Mutating a minibinder against a VapC family toxin

The target was a type II toxin-antitoxin system VapC family toxin from a Candidatus Woesearchaeota archaeon.

Target sequence: MNEYFFDTFALVEINRGNPSYLKYKTSKFVTTLLNLMEFYNVLLREFDLVRSSSEFDFYLGGCVEITPEVIKEAVEFRIRINRNSKFRISYVDAIGYVISQALGIKFLTGDEAFRNIENVEFVK

Starting binder sequence: SDREKLRRLNRIYDRTYAVYQAAFVERNGADGSPGEVKARAQRKLERANRVQTSAFEALNEFKAYLASQ

Folding the sequences together gives this model.
Amino acid sequence: MNEYFFDTFALVEINRGNPSYLKYKTSKFVTTLLNLMEFYNVLLREFDLVRSSSEFDFYLGGCVEITPEVIKEAVEFRIRINRNSKFRISYVDAIGYVISQALGIKFLTGDEAFRNIENVEFVK
Amino acid sequence: SDREKLRRLNRIYDRTYAVYQAAFVERNGADGSPGEVKARAQRKLERANRVQTSAFEALNEFKAYLASQ
């Protein structure tokens, strides 16, 4: 069973029923509370509080800790990408990417900023 | 009525999502179990995913219909 880091883009697309993301619903996943924070904002636009909370709580089982070392590396990575690309990535994206590298799993996203970055499972 | 159909589709979505969630947890808990146990949990998860996906599509299709009225 393959394992992926689900970034906020992936969580949103799964929730919206994007057929390209269907196969990831049966994969193992990792994410962070920061990704879930962003995702919950989307859930509340689409569902009532009860359903939104239930879907948020499901993904809690895949959350991993964000360490100080990850934060430092993520900030450095973000600076490099934003300096060298027309695309801008958020702190949350950078943290998730660095975690995916540390865990040896692919970073699942459809964000164009990541299309040509190594270790990315790019899906639209 | 449209309102009754919407309530029914929402109940089906919630029920099928709960089944999918439980099947997902069961499949993850089957890591390290004998292959037969793991394979059964995998098939259960895949079935629950298909059912939940179908319920979600039906709900969204009906919501889109209502928004177009």

All structures and binding outcomes described here were computed, not measured.

The first mutant, R27Y, scored far below the starting design, which remained the baseline. In the binder's first helix, R27 had rested against target M1, whereas tyrosine only grazed target M1 and T26. A rigid ring may have fitted this spot less well than the long, flexible arginine.

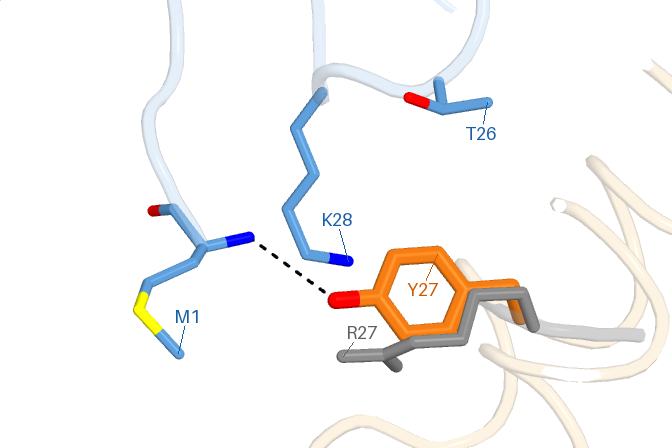
R27Y beside target M1, T26 and K28, with the old side chain gray, the new one orange and target residues blue. Dashes in these pictures mark polar contacts in a single prediction; only those that persist from model to model count as bonds in the text.

F24I, in the same helix, was predicted to impair binding severely. The binder's phenylalanine had nestled against target F29 and F58, and with isoleucine the complex could not be modelled reliably. The shorter, branched side chain probably could not replace that aromatic packing.

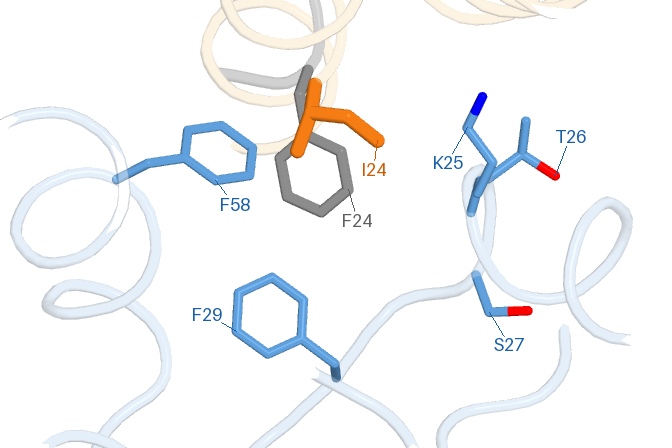
F24I with target K25, T26, S27, F29 and F58.

Q42E, in the second helix, had a positive predicted effect and became the baseline. Both side chains merely brushed target M1, so the local contacts did not explain the gain. Elsewhere, binder F24 and R27 gained contacts with target T26, while binder Y20 and T53 lost some packing.

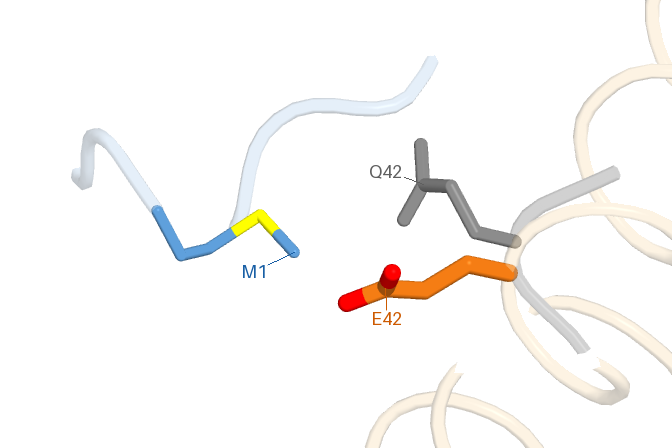
Q42E shown with target M1.

With F56N, further along that helix, the modelled interaction got stronger, and the mutation was kept. Phenylalanine had lain across target N15, R16 and G17. Asparagine instead hydrogen-bonded to the target backbone at N15, and binder N60 gained a similar bond at target R16. Exposed backbone groups here seemed to suit a small amide better than a hydrophobic ring.

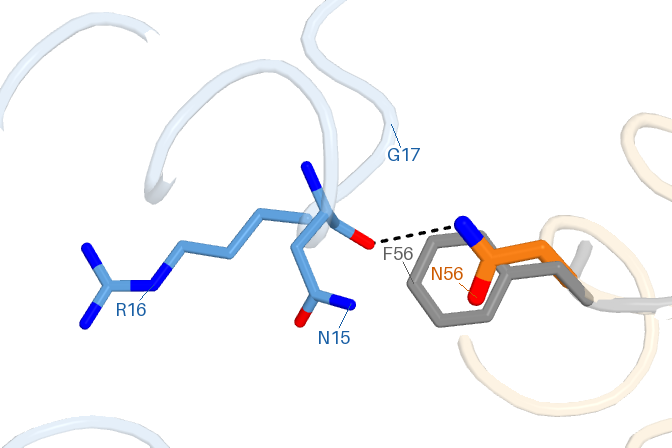
F56N alongside target N15, R16 and G17.

The first-helix mutant D14E was expected to be a much weaker binder and was dropped. Aspartate had formed a salt bridge with target R51, but glutamate found no lasting partner. Binder N10 also lost its hydrogen bond to that arginine, although binder Y13 gained one. Since the charge was unchanged, the extra length was the likely problem.

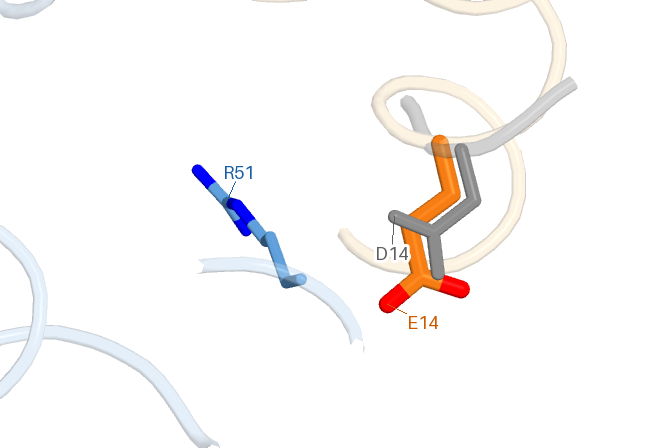
D14E shown with target R51.

F24M scored below the baseline. Methionine retained the phenylalanine's contacts with target T26, F29 and F58 but not S27, and binder N49 lost its hydrogen bond to target K25. A flexible hydrophobic chain appeared to be only a partial substitute for a flat ring.

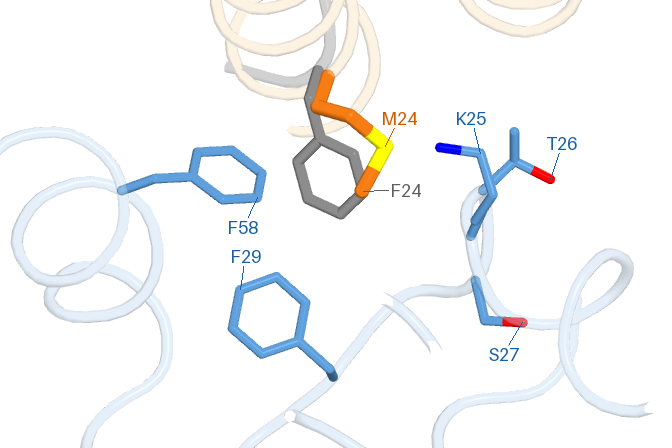
F24M among target K25, T26, S27, F29 and F58.

For Y20L, in the first helix, the predicted effect was strongly negative. Tyrosine had both leaned on target F58 and hydrogen-bonded to the backbone of target K25. Leucine, having no hydroxyl, kept only the hydrophobic contact, and binder N49 let go of target K25 too. The position probably needed both of tyrosine's roles.

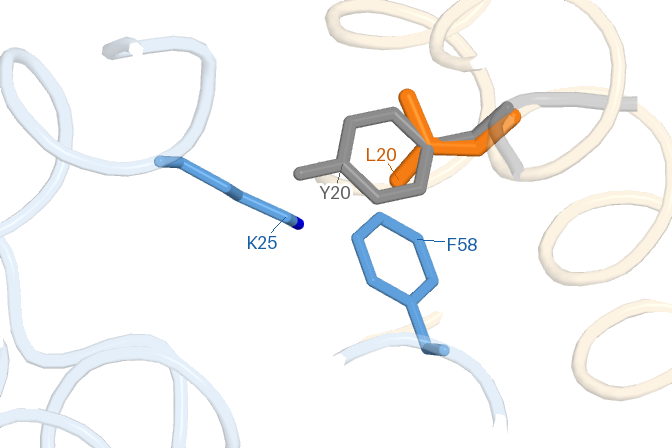
Y20L with target K25 and F58.

R27Q was predicted to impair binding. In this baseline, the arginine touched target M1 and donated a hydrogen bond to the backbone of target T26. Glutamine lost that bond and only skimmed the methionine, suggesting that polarity was insufficient without arginine's reach.

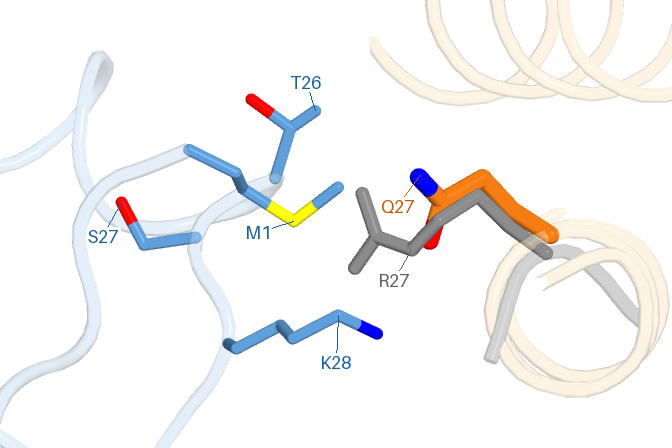
R27Q near target M1, T26, S27 and K28.

When R27V was tried, the modelled interaction got weaker, so arginine stayed. Valine hardly reached target M1, and its side chain could not hydrogen-bond to target T26. Binder K38 also came near target K28, possibly adding repulsion between positive charges.

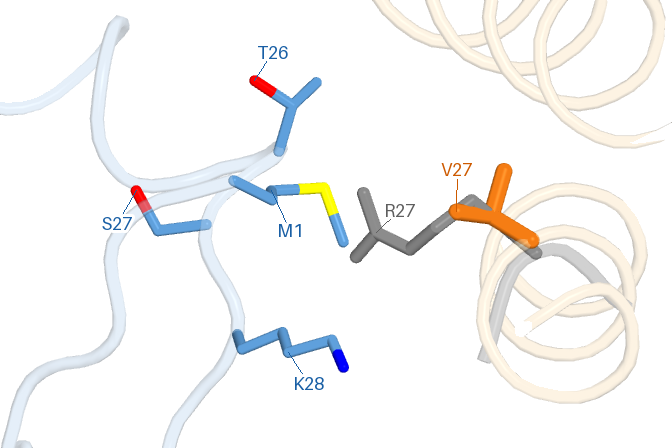
R27V near target M1, T26, S27 and K28.

Y17R, in the first helix, was predicted to improve binding and joined Q42E and F56N in the baseline. Tyrosine had simply rested against target E55, whereas arginine formed a salt bridge with it. Binder Q21 traded a hydrogen bond to the backbone of target S54 for one to E55, while binder Y13 lost its contacts with that glutamate. The new charge pair apparently outweighed these losses and the nearness of the positive target K25.

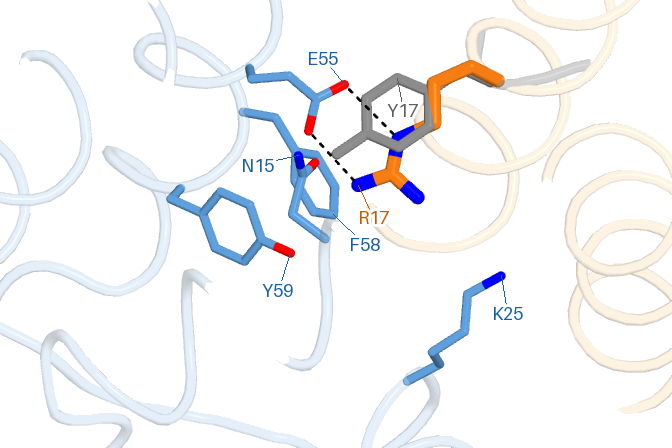
Y17R with target N15, K25, E55, F58 and Y59.

R17Q scored far below this new baseline. Glutamine still touched and hydrogen-bonded to target E55, but the salt bridge was gone, as was the bond from binder Q21 to the same residue. Hydrogen bonds regained by binder Y13 and N56 did not compensate, which pointed to the value of the positive charge.

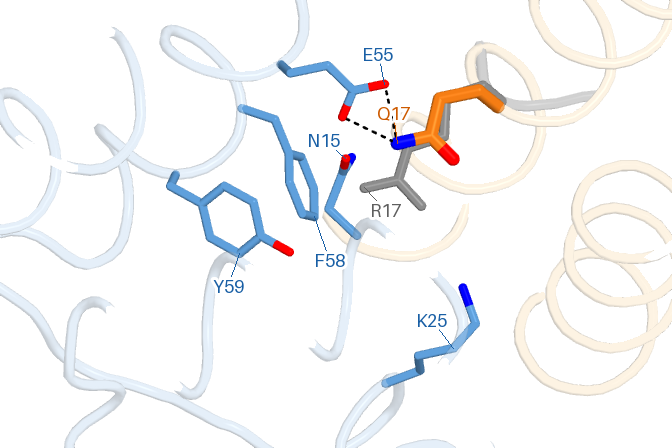
R17Q with target N15, K25, E55, F58 and Y59.

One helical turn away, Q21H had an essentially neutral predicted effect, and the baseline was unchanged. Like glutamine, histidine hydrogen-bonded to target E55 and sat against target F58. Preserving both roles plausibly made the two interchangeable.

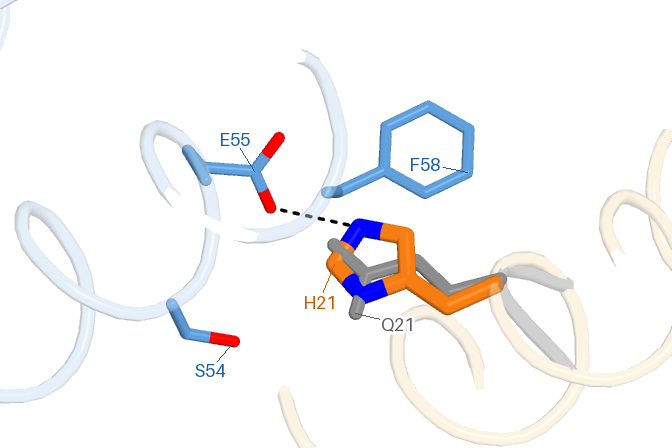
Q21H beside target S54, E55 and F58.

The F24E mutant was expected to be a far weaker binder. Phenylalanine had fitted against target T26, S27, F29 and F58, while the mutant gave no dependable binding arrangement, leaving its contacts unknown. Drawing a charged carboxylate out of water and into this partly aromatic patch would probably have been costly.

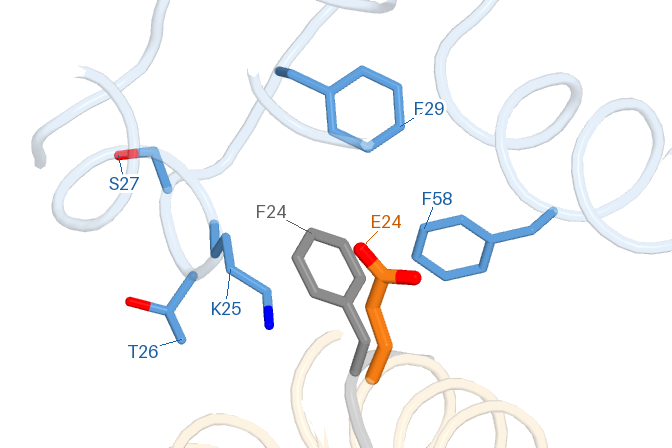
F24E, overlaid on the baseline's pose, with target K25, T26, S27, F29 and F58.

Q21K scored about level with the baseline and was not adopted. Lysine kept the contact with target F58, formed a salt bridge with target E55 and hydrogen-bonded to both the side chain and backbone of target S54. These additions brought no predicted gain, perhaps because they only repaid the cost of immobilizing and dehydrating a lysine.

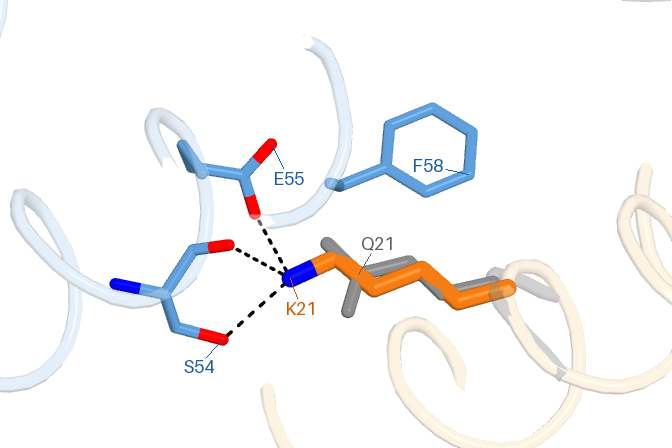
Q21K beside target S54, E55 and F58.

Q21L made the modelled interaction much weaker. Leucine still met target F58 but could not hydrogen-bond to target E55. Glutamine, histidine and lysine had all engaged that glutamate, so a polar link to it seemed to be the important shared feature.

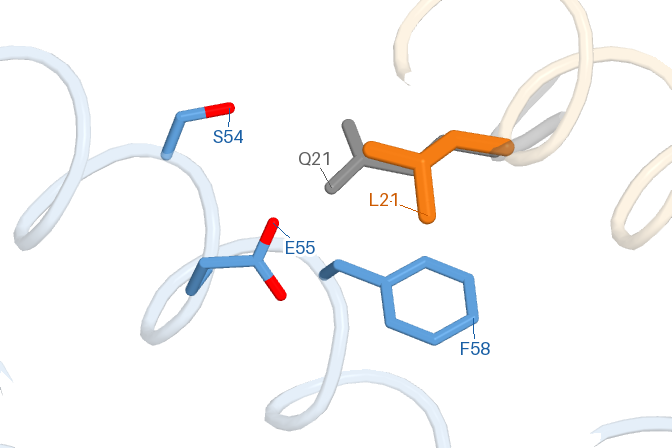
Q21L beside target S54, E55 and F58.

In the second helix, Q52M was predicted to impair binding greatly. Glutamine had accepted a hydrogen bond from target K25, a role for which methionine is poorly equipped. That loss may have been responsible, although the mutant's placement on the target was too uncertain to show new contacts.

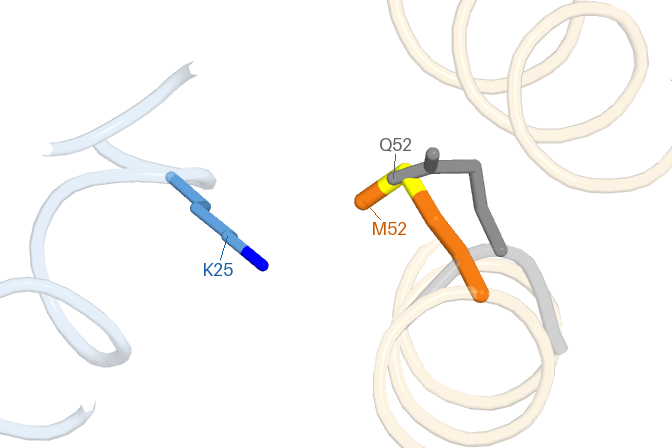
Q52M shown with target K25.

The predicted effect of R17D was strongly negative. The arginine's salt bridge to target E55 gave way to two neighboring negative charges, which presumably repelled each other. Binder Q21 also lost its bond to that glutamate, and binder F24 and R27 lost contact with target S27 and K28, respectively.

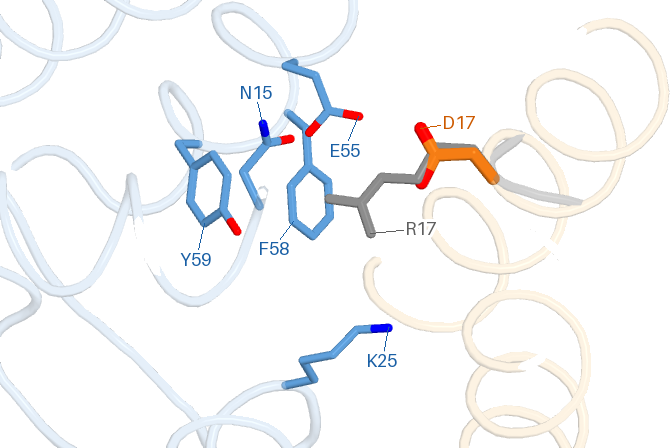
R17D with target N15, K25, E55, F58 and Y59.

The best design carried Y17R, Q42E and F56N. It was expected to be a much stronger binder than the starting design, and its interface was modelled with confidence.

Final binder sequence: SDREKLRRLNRIYDRTRAVYQAAFVERNGADGSPGEVKARAERKLERANRVQTSANEALNEFKAYLASQ

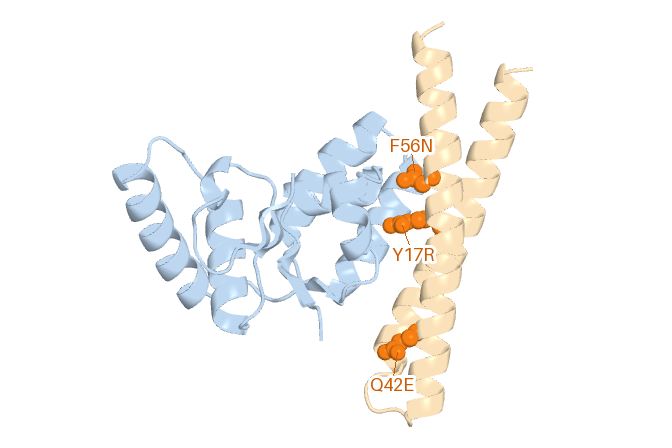
The whole final complex, with the target pale blue, the binder pale orange and the side chains changed from the start as orange spheres.

Overall, the predictions favored an aromatic center surrounded by polar side chains of suitable length and charge. Binder F24 supplied a ring against target F29 and F58, while binder Y20 combined packing against target F58 with a bond to the backbone of target K25. Target E55 was best met by arginine at binder position 17 and a hydrogen-bond donor at position 21, whether glutamine, histidine or lysine. Around these, the models preferred a short aspartate at binder position 14 for target R51, a long arginine at 27 for the target backbone at T26, and glutamine at 52 for target K25. Asparagine was favored over phenylalanine at binder position 56, although its bond to target N15 did not persist in the final model, and glutamate was favored at 42 for no evident reason.

The predictions argued against removing the rings at binder positions 20 and 24, placing an acid at 17 or 24, lengthening the acid at 14, or shortening the arginines at 17 and 27. They also disfavored trading the polar groups at 21, 27 and 52 for hydrophobic ones.